Editing a minibinder against tubulin-specific chaperone A

The target is tubulin-specific chaperone A from Hymenostomatida.

Target sequence: MDPVLKQLKIKSGAVKRLQKEYVCYQLEEQKQKEKLEQMKQQGVDDYEIKKMTEFLEETQAVFPGCRTRLQDTLNEFTSWMNENGDNLAIKDTQEKTEAEDIIQQATQFLEQLNALN

Starting binder sequence: SKLTEKQKDIIIRMINLLFEVKKGRSSTREDRNELLEILDEAPNNELPDAAIAVIILAQMSAEQLEEVYRAVANQ

Backbone model:
Amino acid sequence: MDPVLKQLKIKSGAVKRLQKEYVCYQLEEQKQKEKLEQMKQQGVDDYEIKKMTEFLEETQAVFPGCRTRLQDTLNEFTSWMNENGDNLAIKDTQEKTEAEDIIQQATQFLEQLNALN
Amino acid sequence: SKLTEKQKDIIIRMINLLFEVKKGRSSTREDRNELLEILDEAPNNELPDAAIAVIILAQMSAEQLEEVYRAVANQ
């Protein structure tokens, strides 16, 4: 595999992975919120509620870091594409078209996340 | 505008996953694996929309999810 094409796949894959990671943390946060509410309704003792609340707070604390890593990775990939996108190994490939879609969509995703906060 | 059949399938699978999450019968690992499968099936140009949809749908009550399910299924 050409080194430039390999880098394209690695960098685009990193953006996709970080985006999916964020959504996985969102699902975990929601599960923890629902579990905590269930525990309160069932009258679970205060120590167990405190422990579950701390788990939820730990999950919530990862979101700023996840956003920063996604933004930084997207910025690096975008800069790389500006410098390398016309390379003959990639310029007319489906891989480049998919990578451009990934960049555009990750940009939109981050804009939507920022609007939610 | 109108959803494609692929888009409907992806949304229905997200909603069914979230119903399973609310029931609490499946493990965290199983739920995470199913979410990743759903996101992997989304075309690259639709992945951000699918990811945002999960975020929005996950915050809904079971009653709200039932309404969205019916709306998508009847489209």
């Amino acid at each position: 595999m050409d080194p430039v094409l390999k880098q394209l796949k690695i960098k685009s894959g990193a953006v996709k992975r970080l985006q999916k990671e964020y959504v996985c943390y969102q699902l975990e946060e929601q599960k923890q919120k629902e579990k905590l509410e269930q525990m309160k309704q069932q009258g679970v003792d205060d120590y167990e509620i405190k422990k579950m609340t701390e788990f939820l707070e730990e999950t919530q604390a990862v979101f700023p870091g996840c956003r920063t890593r996604l933004q930084d990775t997207l910025n690096e990939f975008t800069s790389w594409m500006n410098e390398n996108g016309d390379n003959l190994a990639i310029k007319d490939t489906q891989e480049k078209t998919e990578a451009e879609d990934i960049i555009q969509q990750a940009t939109q995703f981050l804009e939507q996340l920022n609007a939610l906060n | 505008s109108k959803l494609t059949e692929k888009q409907k399938d992806i949304i229905i699978r997200m909603i069914n996953l979230l119903f399973e999450v609310k029931k609490g019968r499946s493990s965290t690992r199983e739920d995470r694996n199913e979410l990743l499968e759903i996101l992997d099936e989304a075309p690259n140009n639709e992945l951000p929309d699918a990811a945002i949809a999960v975020i929005i749908l996950a915050q809904m009550s079971a009653e709200q999810l039932e309404e969205v399910y019916r709306a998508v299924a009847n489209q």

Every structure and binding outcome here is a computed prediction, and nothing was measured.

Q: What does p.Ser26Thr do in a loop of the binder?

A: Predicted binding is unchanged. Ser26 only grazes the target's Lys31 and threonine makes no lasting contact, so little seems to be at stake. The starting binder remains the working design.

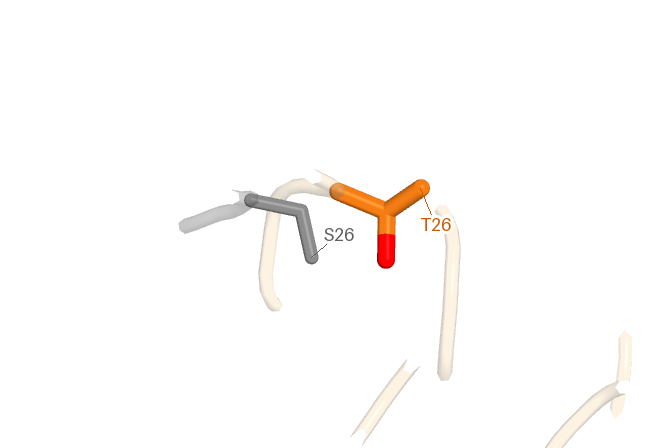
The p.Ser26Thr site has no target residue near enough to draw; close-ups show old side chains in gray, new ones in orange and target residues in blue. The close-ups each come from a single predicted structure, whose polar contacts are dashed; the discussion ignores those that don't recur across predictions.

Q: How does p.Asp40Glu fare in the binder's second helix?

A: Predicted affinity falls, and the edit is dropped. Asp40 forms a salt bridge with the target's Lys20, while the mutant cannot be placed reliably. Glutamate keeps the charge but is one carbon longer, so reach may matter here.

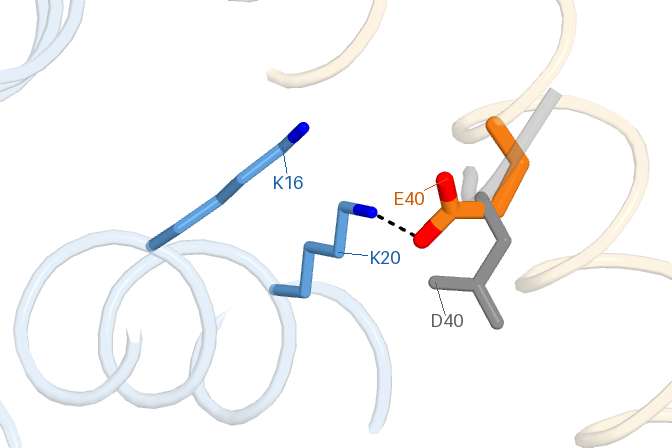
The p.Asp40Glu edit with the target's Lys16 and Lys20.

Q: What follows from p.Lys22Tyr in the first helix?

A: Predicted binding is sharply reduced, so Lys22 stays. It pairs with the target's Glu34, a salt bridge that neutral tyrosine cannot make. That loss may be why the mutant has no dependable docked position.

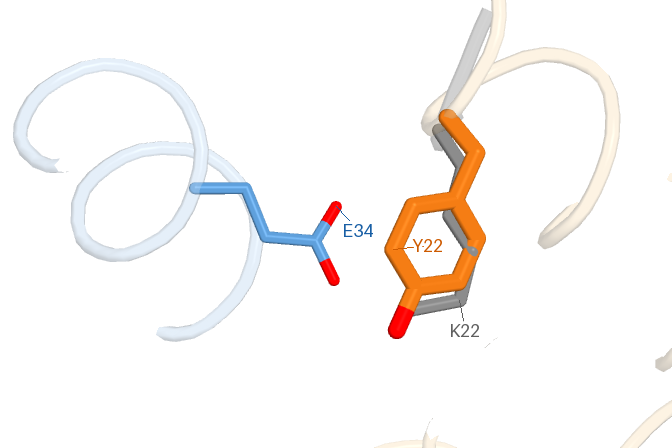
The p.Lys22Tyr edit with the target's Glu34.

Q: What about p.Asn45Ser, in the loop before the third helix?

A: Predicted binding is improved, and this mutant becomes the working design. Asn45 rests against the target's Asp101 and makes a backbone hydrogen bond to Gln105, whereas serine holds no steady contact. The binder's Ala51 gains packing on the target's Gln19, but hydrogen bonds to the target's Lys16 and Lys31 disappear. These contacts do not explain the gain.

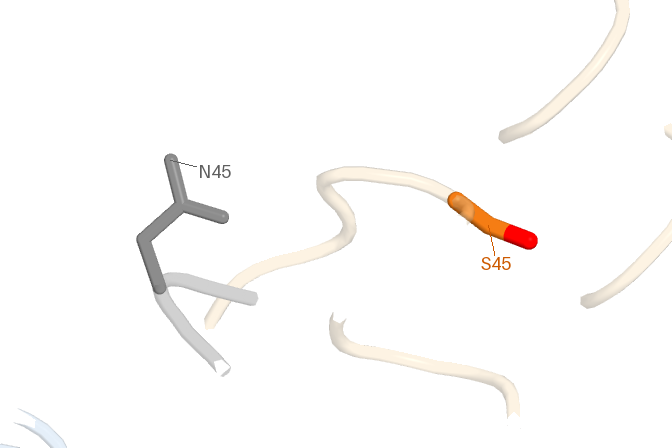
The p.Asn45Ser site, with no target residue close enough to show.

Q: What is the effect of p.Leu39Met in the second helix?

A: The predicted effect is strongly negative, and the edit is discarded. Leu39 packs against the target's Lys20 and Val23, but the mutant's placement is uncertain. Methionine is also hydrophobic, so leucine's compact, branched shape probably matters.

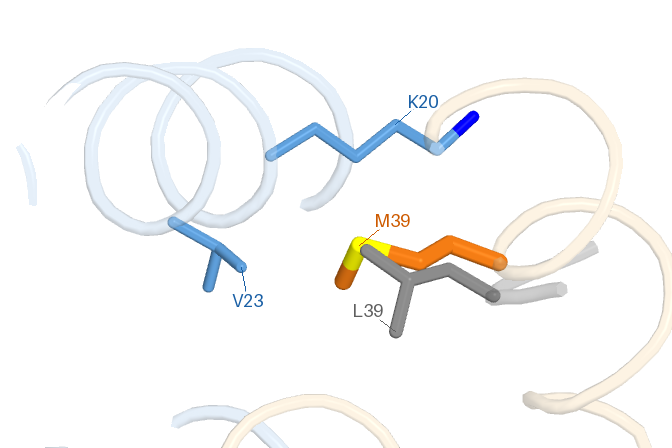
The p.Leu39Met edit with the target's Lys20 and Val23.

Q: How does p.Arg32Lys, on the same helix, compare?

A: It is computed to be unfavorable, so arginine is kept. Both side chains lie against the target's Cys24. The mutant gains contacts with the target's Lys31 and loses the one between binder Ala51 and target Gln19, leaving no clear cause for the decline.

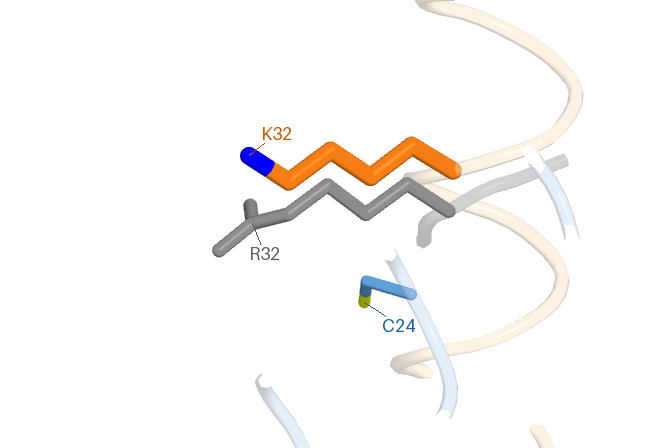
The p.Arg32Lys edit with the target's Cys24.

Q: What happens with p.Thr28Val, early in the second helix?

A: Predicted affinity falls steeply, no trustworthy complex emerges, and the edit is rejected. In the working design, Thr28 just brushes the target's Glu28 and Lys31, too little to explain such a drop. Valine is similar in size but lacks the hydroxyl, which may suit these charged neighbors or steady the start of the helix.

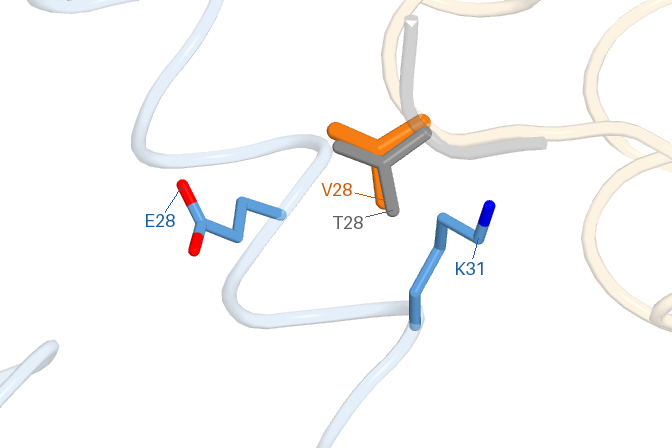
The p.Thr28Val edit with the target's Glu28 and Lys31.

Q: And p.Ala58Glu in the third helix?

A: This is predicted to be very harmful and is not kept. Ala58 lightly touches the target's Gln30, while the mutant has no convincing bound arrangement. There may be too little room for a larger, charged side chain.

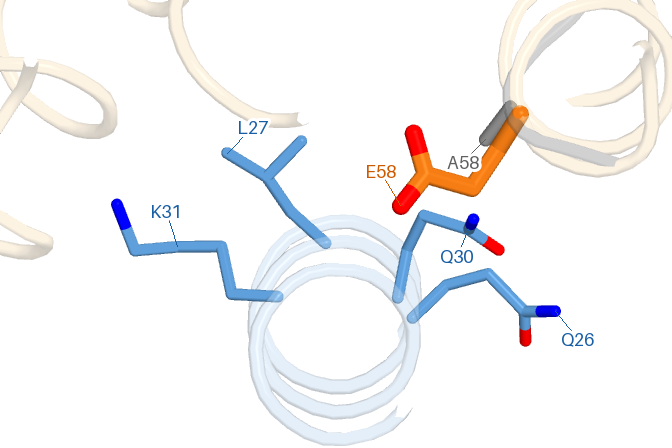
The p.Ala58Glu edit with the target's Gln26, Leu27, Gln30 and Lys31.

Q: What does p.Pro48Ser do near the start of the third helix?

A: Predicted affinity rises substantially, giving a new working design. Pro48 has no steady hold on the target. Ser48 packs against the target's Gln105, Gln108 and Phe109, and hydrogen bonds to Gln105, Gln112 and the backbone of Phe109. Serine offers a hydroxyl and a backbone NH, both absent from proline, which plausibly suits this glutamine-rich patch. The binder also regains hydrogen bonds to the target's Lys16 and Lys31.

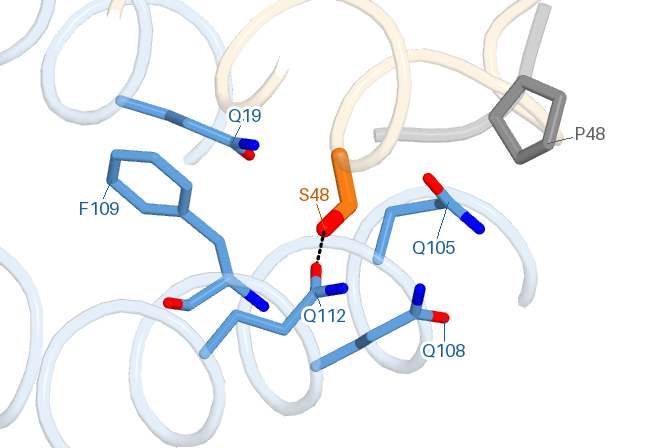
The p.Pro48Ser edit with the target's Gln19, Gln105, Gln108, Phe109 and Gln112.

Q: What comes of p.Leu47Phe + p.Asp49Ala + p.Gln59Lys, all in the third helix?

A: Predicted binding is essentially unchanged, and the working design stands. Phe47 keeps leucine's contacts with the target's Lys16, Gln19 and Gln105 and adds Lys20, which the binder's Leu39 no longer packs against. Ala49 gives up a hydrogen bond to the target's Gln108, and position 59 stays peripheral. The changes may offset one another or each matter little.

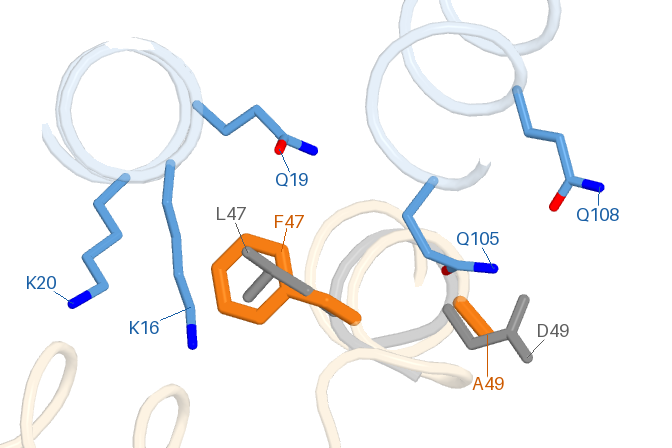
The p.Leu47Phe and p.Asp49Ala edits with the target's Lys16, Gln19, Lys20, Gln105 and Gln108.

Q: How does the binder respond to p.Thr28Ile + p.Leu39Gln + p.Ser48Asp?

A: Predicted binding is greatly reduced, with no reliable docking, and the set is dropped. It removes the Thr28 hydroxyl, now with a hydrogen bond to the target's Lys31 at stake, puts a polar group where Leu39 meets the target's Val23, and brings a charge to Ser48's network. Any of these could be responsible.

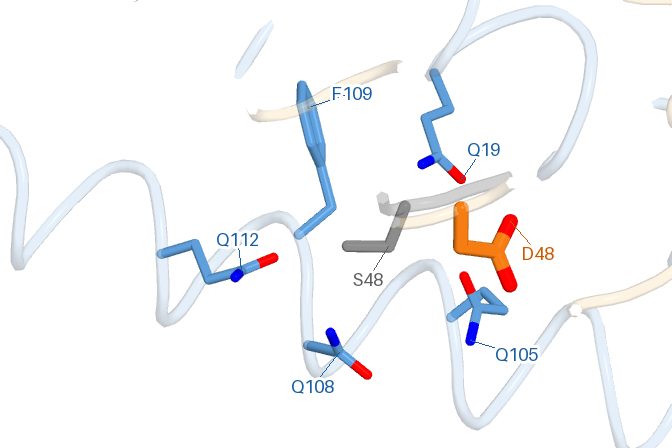
The p.Ser48Asp edit with the target's Gln19, Gln105, Gln108, Phe109 and Gln112.

Q: What is the result of p.Arg32Tyr + p.Leu47Arg + p.Gln59Trp?

A: The set is computed to be highly unfavorable and is left behind. Tyr32 trades the target's Cys24 for Leu27, Glu28 and Lys31, and Trp59 reaches the target's Gln30 and Leu116. However, Arg47 puts a positive charge near the target's Lys16, and the binder's Leu35 loses its packing on Val23 and Cys24. Repulsion and lost packing may outweigh the additions, though no single edit can be blamed.

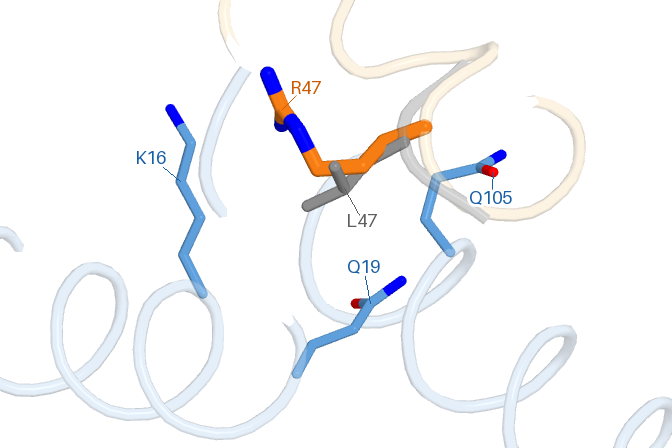
The p.Leu47Arg edit with the target's Lys16, Gln19 and Gln105.

Q: What does p.Asp49Ala do alone?

A: It is predicted to be harmless but brings no gain, so Asp49 stays. Alanine loses the hydrogen bond to the target's Gln108 and only skims Gln105, suggesting that this bond contributes little.

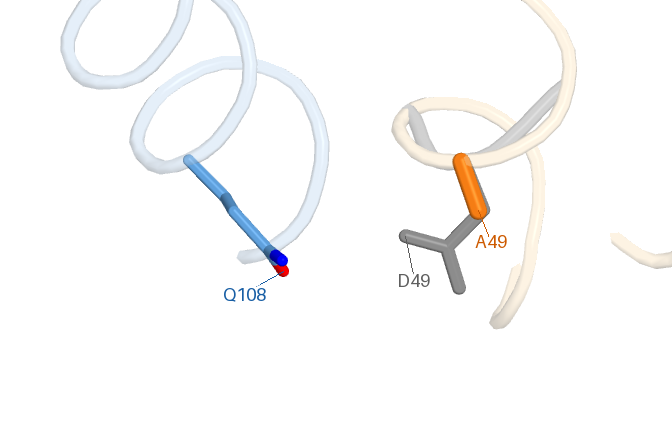
The p.Asp49Ala edit with the target's Gln108.

Q: How does p.Leu47Phe + p.Val54Phe + p.Gln59Lys turn out?

A: The predicted effect is positive, and all three edits enter the working design. Phe47 again adds the target's Lys20, while Lys59 makes only glancing contacts. In the third helix, Val54 touches the target's Val23 alone, whereas Phe54 also covers Leu27. The other two edits appeared in an earlier neutral mutant, so this wider hydrophobic contact is a likely contributor, although p.Val54Phe is not tested alone.

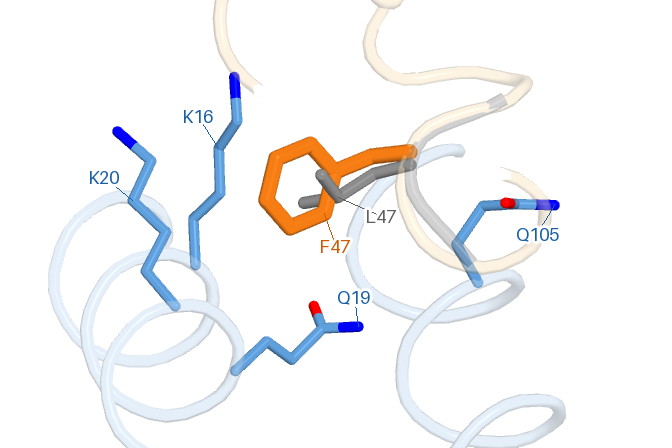
The p.Leu47Phe edit with the target's Lys16, Gln19, Lys20 and Gln105.

Q: What about p.Asp31Tyr + p.Arg32Lys + p.Leu39Phe in the second helix?

A: Predicted affinity falls markedly, and none is adopted. The binder's Tyr31 still lies against the target's Lys31 but loses aspartate's salt bridge. Lys32 and Phe39 retain contact with the target's Cys24 and Val23, respectively. These modest shifts do not readily explain the drop, though single edits at 32 and 39 were also computed to be unfavorable.

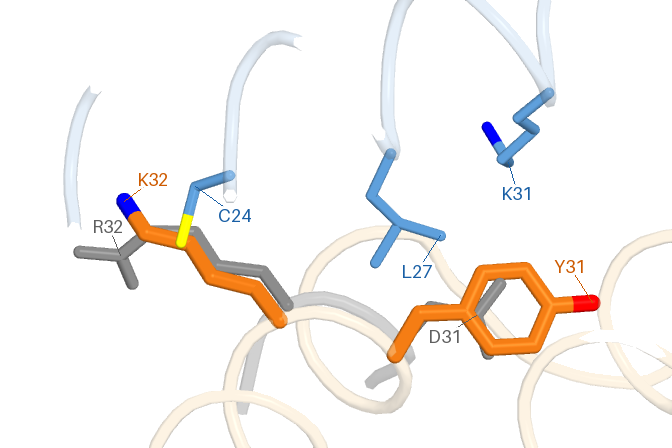
The p.Asp31Tyr and p.Arg32Lys edits with the target's Cys24, Leu27 and Lys31.

Q: What does p.Asn44Arg do in the loop before the third helix?

A: The predicted effect is neutral, so Asn44 remains. Asparagine hydrogen bonds to the target's Lys16 and packs on Ile102. Arginine instead lies against the target's Glu98 and forms a salt bridge with Asp101, apparently an even trade.

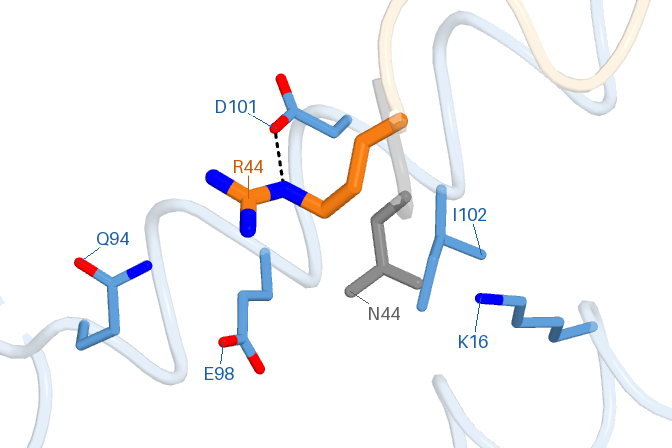
The p.Asn44Arg edit with the target's Lys16, Gln94, Glu98, Asp101 and Ile102.

Q: How does p.Asp31Leu fare?

A: Predicted binding is about the same, and the edit is not carried forward. Leucine keeps the packing against the target's Lys31 without the salt bridge, suggesting that this charge pair is dispensable.

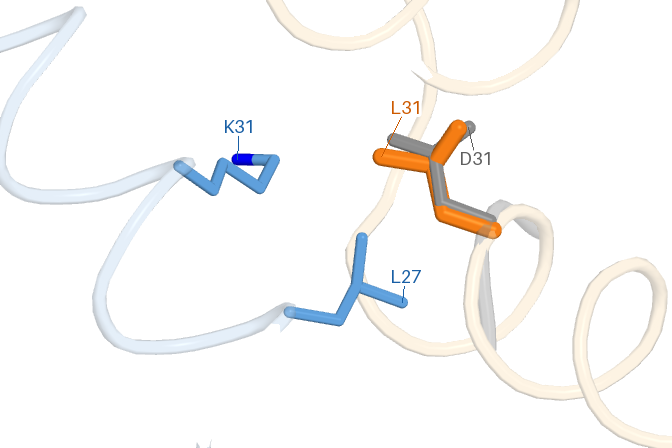
The p.Asp31Leu edit with the target's Leu27 and Lys31.

Q: Which design is best overall?

A: It is the mutant carrying p.Asn45Ser + p.Leu47Phe + p.Pro48Ser + p.Val54Phe + p.Gln59Lys. Its predicted binding is greatly improved over the start, and its interface is modelled with confidence.

Final binder sequence: SKLTEKQKDIIIRMINLLFEVKKGRSSTREDRNELLEILDEAPNSEFSDAAIAFIILAKMSAEQLEEVYRAVANQ

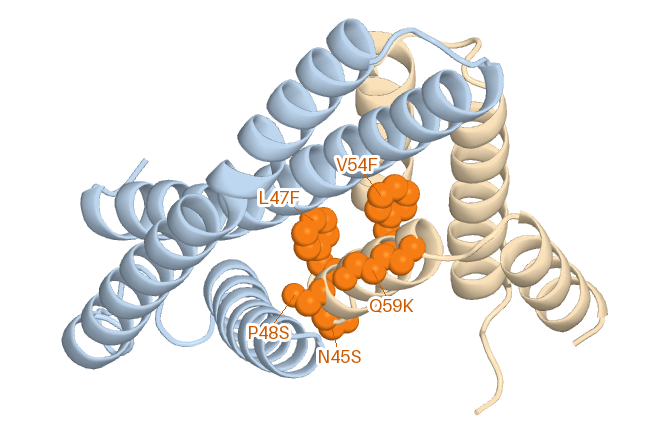
The final complex, with the target in pale blue, the binder in pale orange and side chains that differ from the start as orange spheres.

Q: What does this target want from a binder?

A: The predictions favor hydrophobic cover on two target patches. The binder's Leu35, Leu36, Leu39 and Phe54 cover the stretch around Val23, Cys24 and Leu27, while its Ala51, Ile52 and Ile55 gather on Phe109. Binder position 48 does well with a small hydrogen-bonding serine near the target's Gln105, and 45 does better with serine than asparagine. Position 47 accepts leucine or phenylalanine beside the target's Lys16 and Gln19.

They also favor keeping the binder's Lys22 and Asp40 opposite the target's Glu34 and Lys20, along with binder Thr28, Arg32 and a small Ala58. Binder positions 26, 31, 44 and 49 each tolerate a substitution. The predictions argue against replacing Leu39, removing the hydroxyl at 28, lengthening the acid at 40 or placing glutamate at 58, and more tentatively against a positive charge at 47, next to the target's Lys16.